How can a small helical protein grip a surface where exposed backbone, charged side chains and greasy patches lie side by side? Each polar group it buries needs a partner to replace lost water, and each nonpolar group needs a close fit. The target here is an archaeal dimethyl sulfoxide reductase iron-sulfur subunit B, and the binder is an 82-residue minibinder. All structures and outcomes come from computation, not experiment.

Target sequence: MPKAIKFDSTRCIACHACQVACKRWWELEAEKTTLSAKKGTEWTNPPDLTPKTWMLVKFVGTGKGDDFRWRFAQERCMHCLNPSCRNVCPVGAITKYENGPVVINVDVCIGCKYCVAVCPFRIPRYDAATNKTYKCTMCPDRIREGMGPACVETCPTAALEFGEREEMLTKALERRDRIKGYIYGDTENEGTSVFIVTDVPPEQMGYHKVAKTQPASMQIKDFIEPAGTVVALAIIGGMAGLSYISHRREKEITEEKKDTEPEGGGQE

Starting binder: GKPHPPLKEYLIMLSYDLKYMEEVVAELEELKKNGELSEAALAMNQMKLDSMQKQIEKLGEDVSQEDRERYEEIVRRFKKLQ

Predicted starting complex, target first:
Amino acid sequence: MPKAIKFDSTRCIACHACQVACKRWWELEAEKTTLSAKKGTEWTNPPDLTPKTWMLVKFVGTGKGDDFRWRFAQERCMHCLNPSCRNVCPVGAITKYENGPVVINVDVCIGCKYCVAVCPFRIPRYDAATNKTYKCTMCPDRIREGMGPACVETCPTAALEFGEREEMLTKALERRDRIKGYIYGDTENEGTSVFIVTDVPPEQMGYHKVAKTQPASMQIKDFIEPAGTVVALAIIGGMAGLSYISHRREKEITEEKKDTEPEGGGQE
Amino acid sequence: GKPHPPLKEYLIMLSYDLKYMEEVVAELEELKKNGELSEAALAMNQMKLDSMQKQIEKLGEDVSQEDRERYEEIVRRFKKLQ
């Protein structure tokens, strides 16, 4: 029976308990605190997802003057119903669980970065030190034991909720209607297991615009039609280009961190 | 929190991956029937089956007979496509 996570951005207080709980459960190393120099994201820490930070609360400045507001956007794997990352993995390292989780088996992963290139939500992160790619797992071990994901169970405001996918979707749609807001993750990429409710268009929160249907290049079955050979060759070229772009972004992020690190260490 | 998934988790992932590969092979069979099966699709899926074989070898006796038979049948069906 499919499960889902609902995130209501209007109830989030940016306490970061969810990030800490995730790191504790998965025994991920703490990372140096820094401040982003980019306007509208100055307080997000780390400034983006990393191989050791699998979900992130982003601070997003919206509006101008007296209408300015901080909004809090959660970024994590959406656990797609038909995962593009699984379909492209050349060694079959990515598993879709019937009850929702999409999990990278890091013992099988060969570090090719194809999943980084194809994810329309731009979630997976490659770690050069291990030559593996990482992301949120949706805690399949906890779910099997009748618990919620670590991030959900620690949330003090119930901005995060977990349950049956149909129930979570119903709650998300009702909340969207009540606040005259928006929903993200219900239709994107042929459906996901994470429903995000916002009071401004999701793109203003930094969520990527993602089509409802996957391009033919993102589905294994579409590789195998006559047009699929031409599309597969375009993906190979595009994956090389996206791998180069991903590498450039890693360099830019590293250089940006150096430019934005406070002297004397990052503290609040 | 746990540093590594337990053995049970790897066995669960294998079972889901086998179900997925059954679906993939069925689609490849349909394409061969239609004269539409590409060498690229065969090469990619051979890599996946080779990786699964290594996973099954590592897990050894803990892999259920049902999953071993499922893997063997997938491989037999896939070989007929070549």

Each variant is made from, and compared with, the best design so far, called the incumbent.

Binder M47, in helix 2, only grazes target P90. Does M47->E reduce affinity for the target?

Prediction: Yes, sharply. No reliable binding pose emerges, so the starting design stays. Such a faint contact hardly explains the loss, though a carboxylate may be costly to bury beside proline.

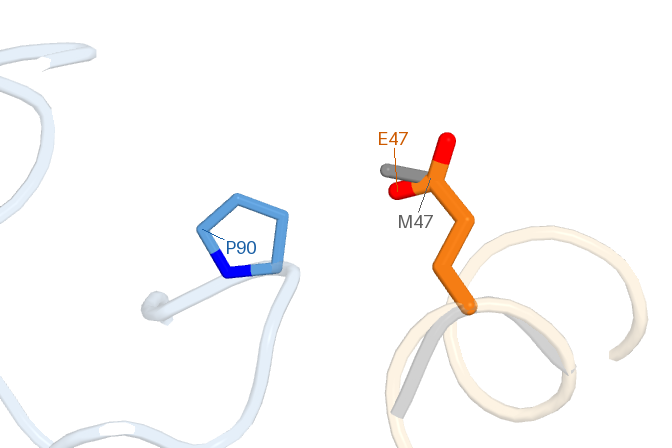
M47->E near target P90, laid onto the incumbent's pose, with the old side chain gray, the new one orange and target residues blue. Dashes in these pictures mark polar contacts in a single prediction; the text goes by what most predictions agree on, which may be fewer bonds.

In the binder's helix 1, Y16 lies against target T95, Y97 and E98, and L31 against target I224 and E225. Could Y16->E with L31->E give a tighter hold?

Prediction: No, a far looser one, with no dependable pose, and both are dropped. Each change puts negative charge near a target glutamate and gives up nonpolar surface, so either could be responsible.

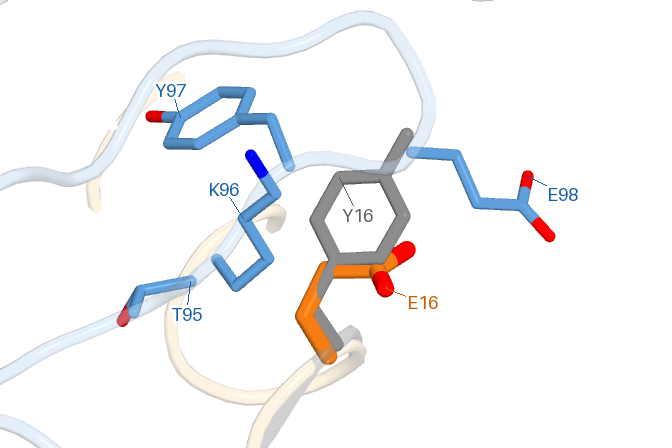
Y16->E, laid onto the incumbent's pose, with target T95, K96, Y97 and E98.

Also in helix 1, binder K8 rests against the like-charged target R144, while binder K19 brushes target E98. Is K8->R with K19->L likely to hurt the interaction?

Prediction: Yes, badly. The complex cannot be placed with confidence, and the incumbent stands. Arginine may aggravate the repulsion, and leucine removes a positive charge near an acid, but their effects cannot be separated.

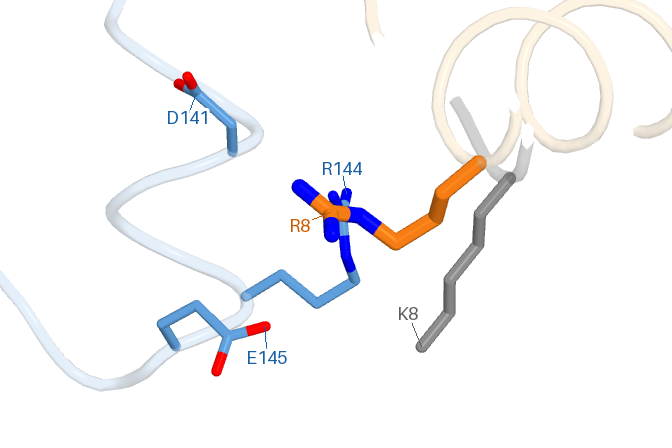
K8->R, laid onto the incumbent's pose, with target D141, R144 and E145.

Binder E27, in helix 1, contacts target K221, and binder S38, in a loop, skims target T229. What do E27->R and S38->A together mean for target engagement?

Prediction: Probably much weaker engagement, so neither is kept. R27 meets target I224 instead, A38 has no lasting contact, and binder E9 loses touch with target P140. Reversing a charge beside lysine is a plausible cost, though the serine may also matter.

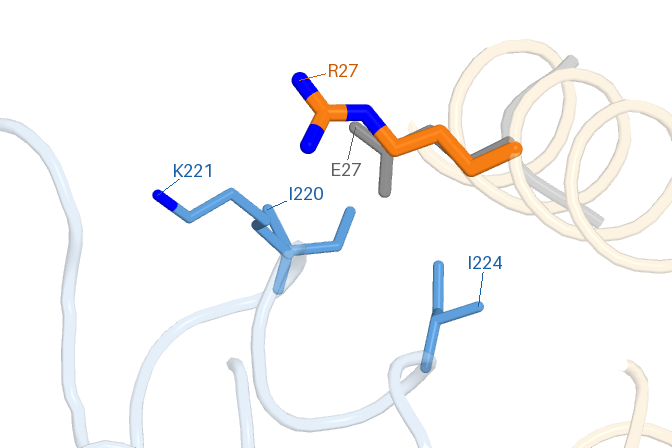
E27->R with target I220, K221 and I224.

Binder M44, in helix 2, leans on target F223. True or false: M44->F strengthens binding.

Prediction: True, binding improves, and this variant becomes the incumbent. F44 settles against target V88, C89, P90 and V231. A broad, rigid ring probably covers this nonpolar patch better than a flexible methionine does.

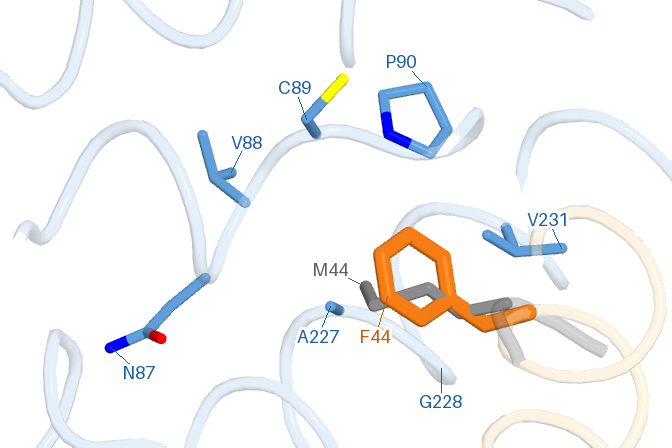
M44->F with target residues including V88, C89, P90 and V231.

Binder Y10, in helix 1, lies against target N105 and D107 and hydrogen-bonds to the latter. Binder K48, in helix 2, only glances off target N87, C89, P90 and G92. Do Y10->N and K48->R make the binder stick better?

Prediction: Yes, binding improves, and both join F44 in the new incumbent. N10 hydrogen-bonds to target N105 and D107, and R48 to the backbone of target R86, N87 and C89. Binder P3, H4 and P5 also gain contact with target W54, V106 and D107, respectively. Arginine can donate to several carbonyls at once, and the smaller asparagine may make room for the N-terminal loop, but neither change can be credited alone.

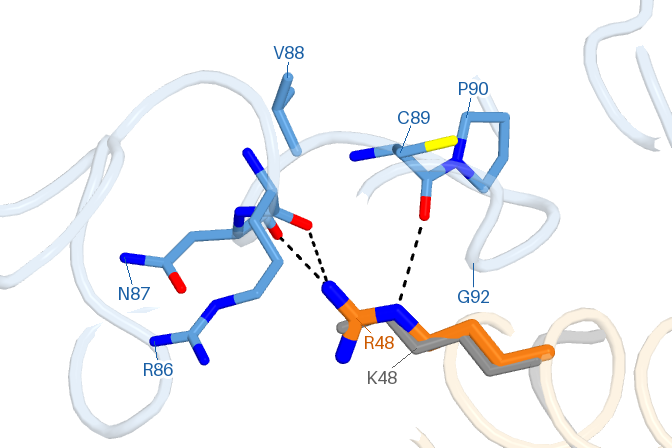
K48->R with target R86, N87, V88, C89, P90 and G92.

Binder A40, in helix 2, just reaches target L233. Does A40->L reduce affinity?

Prediction: No, affinity stays about the same, and alanine is retained. L40 rests on target A232, and binder K8 touches target R144. The added nonpolar contact may be too peripheral to count.

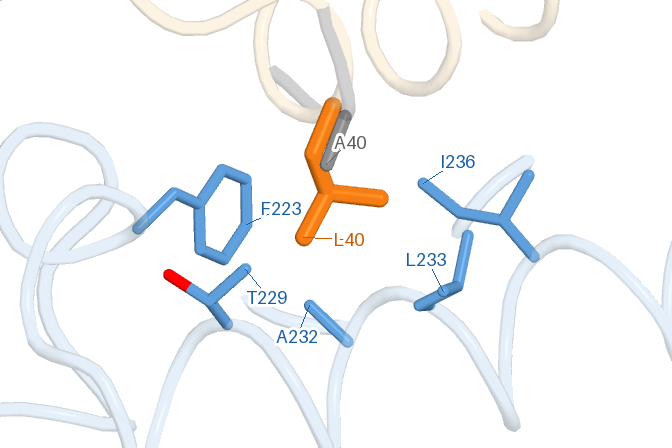
A40->L with target F223, T229, A232, L233 and I236.

In the incumbent, helix 1 residue L31 has only a faint contact with target K221. Could L31->I tighten the hold?

Prediction: No, the hold stays similar, and leucine remains. I31 lies against target I224. The two isomers have the same size and nonpolar character, which probably suffices here.

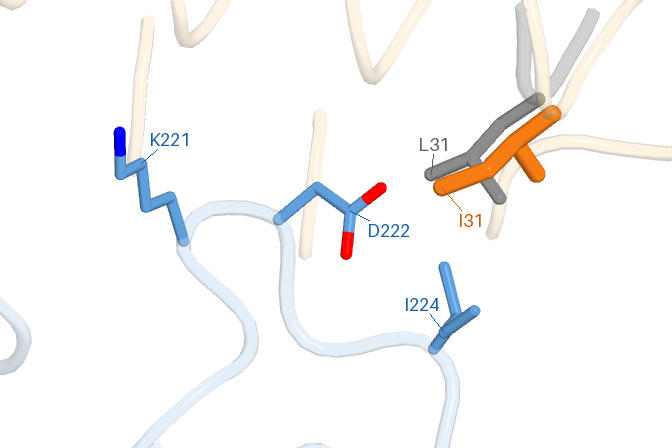
L31->I with target K221, D222 and I224.

Binder K19, in helix 1, now forms a salt bridge with target E98, while binder K58, in helix 2, grazes target D107. Would K19->G with K58->R hurt the interaction?

Prediction: Yes, severely. No trustworthy pose is found, and both are discarded. Glycine removes the bridge and may destabilize the helix, although the bulkier arginine could also be at fault.

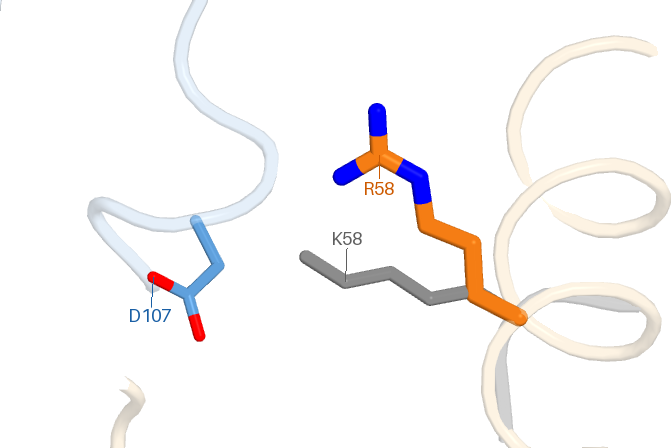
K58->R, laid onto the incumbent's pose, with target D107.

Binder Q55, in helix 2, sits against target V108. How does Q55->N affect engagement?

Prediction: Probably little change, so the incumbent stays. N55 still reaches V108, and binder K8 touches target R144. The shorter amide apparently serves equally well.

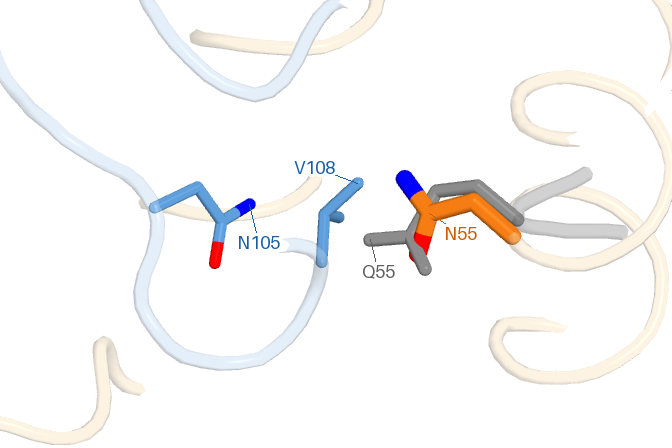
Q55->N with target N105 and V108.

Binder H4, in the N-terminal loop, touches target V106 and hydrogen-bonds to target D107. Binder I12, in helix 1, nestles against target Y97 and R144. True or false: H4->M with I12->L strengthens binding.

Prediction: False; binding gets weaker, and neither is adopted. M4 touches D107 without a hydrogen bond, and L12 leaves Y97 and only skims R144. Binder K8 meets R144, but binder K2, P3 and P5 lose contacts with target W25, W54 and D107, respectively. A loosened loop, a poorer fit at position 12, or both could explain the decline.

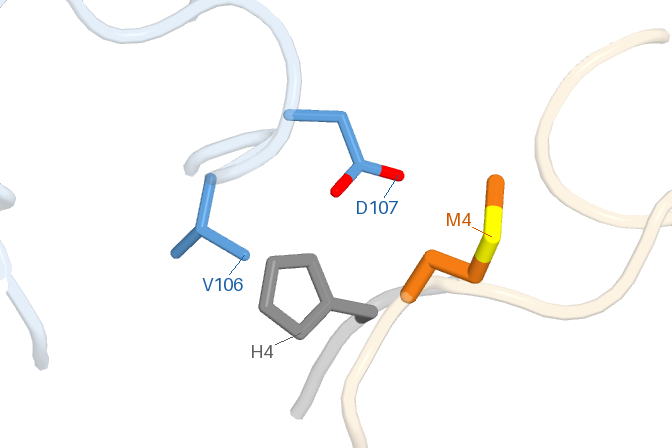
H4->M with target V106 and D107.

Binder P5, in the same loop, rests on target D107, and helix 1 residue E27 now only brushes target I220 and K221. Do P5->R and E27->L make the binder stick better?

Prediction: No, binding is much worse, and the incumbent stands. R5 makes only faint contact along target V103 to V106, and L27 meets target I224. Binder K8 and E9 gain contact with target R144 and P140, but binder K2 and P3 slip from target W26, E27 and W54. Proline may help shape the loop. However, both replacements of binder E27 accompany large losses, so that glutamate could matter too.

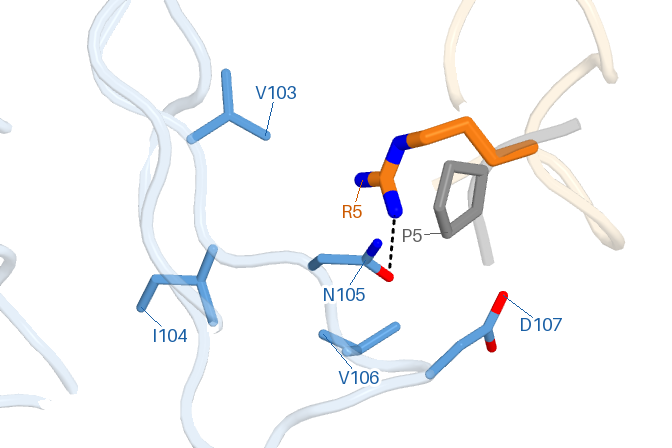
P5->R with target V103, I104, N105, V106 and D107.

Binder K19, in helix 1, still pairs with target E98. Does K19->N alone reduce affinity?

Prediction: No, affinity is roughly unchanged, and lysine stays. N19 has no persistent target contact. Binder N10 loses its hydrogen bond to target D107, while binder H4 lies closer against that residue. The salt bridge seems dispensable, so losing this charge probably does not by itself explain the leucine and glycine variants.

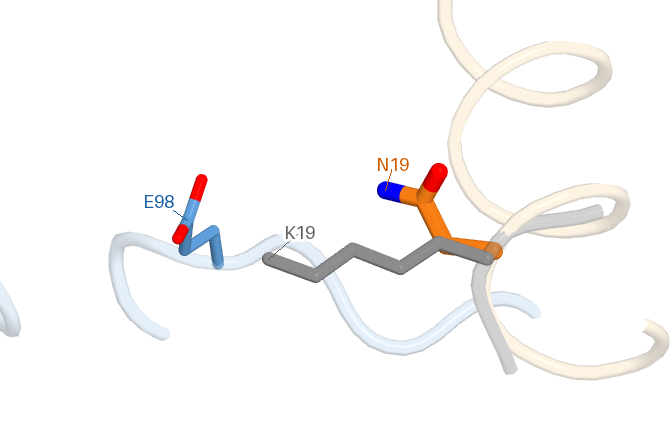
K19->N with target E98.

Binder E9, in helix 1, hydrogen-bonds to target Y97 and forms a salt bridge with target R144. Binder S38, in its loop, now grazes target I224. Could E9->F with S38->F give a tighter hold?

Prediction: No, a far looser one, and both are rejected. F9 lies against target D141 and R144, while F38 finds no stable partner. Binder Y20, E23 and V24 gain contacts with target K221, including a salt bridge from E23, but binder K2 and P3 lose contacts with target W25, E27 and W54. Losing E9's polar bonds is a likely cost, though both replacements of S38 also accompany large losses.

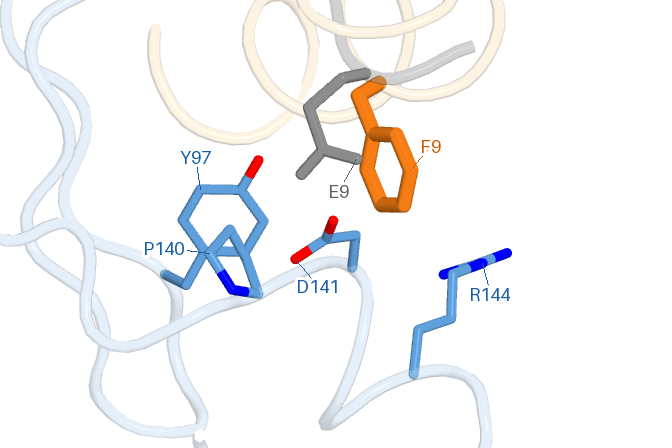
E9->F with target Y97, P140, D141 and R144.

The best design overall carries M44->F, Y10->N and K48->R. It has a confidently modelled interface and is predicted to bind far better than the start.

Final binder: GKPHPPLKENLIMLSYDLKYMEEVVAELEELKKNGELSEAALAFNQMRLDSMQKQIEKLGEDVSQEDRERYEEIVRRFKKLQ

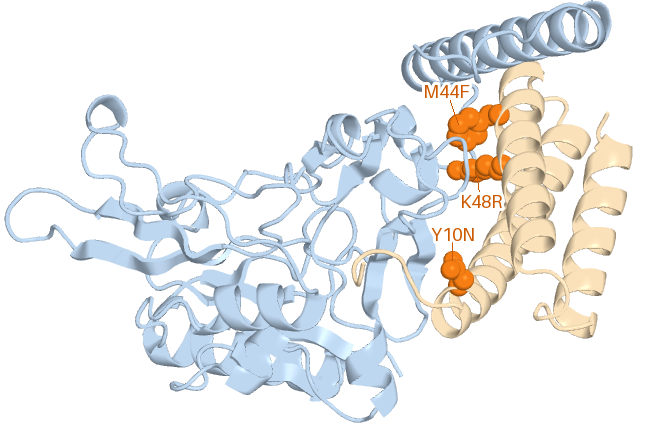
The final complex, with the target pale blue, the binder pale orange and side chains that differ from the start as orange spheres.

What does this target want from a binder? The predictions most clearly favor an aromatic ring at binder position 44, against target V88, P90 and F223. As a pair, they favor arginine at 48, bonding to the backbone of target R86, N87 and C89, and a small amide at 10, beside target N105 and D107.

In helix 1, the favored design keeps an acid at 9 for target Y97 and R144, and nonpolar or aromatic side chains at 12, 13 and 16 over the target's strand around Y97. Binder D17, Y20 and S51 hydrogen-bond to target T95, N87 and the V91 backbone, respectively, though none is varied here. The N-terminal loop, with H4 and P5, is best left intact.

Binder positions 19, 31, 40 and 55 each tolerate the one substitution tried alone, without predicted gain. The predictions argue against glutamate at 47. Less certainly, because the changes come in pairs, they also argue against acids at 16 and 31, arginine at 8 or 58, leucine or glycine at 19, and replacing binder E9, I12, E27 or S38.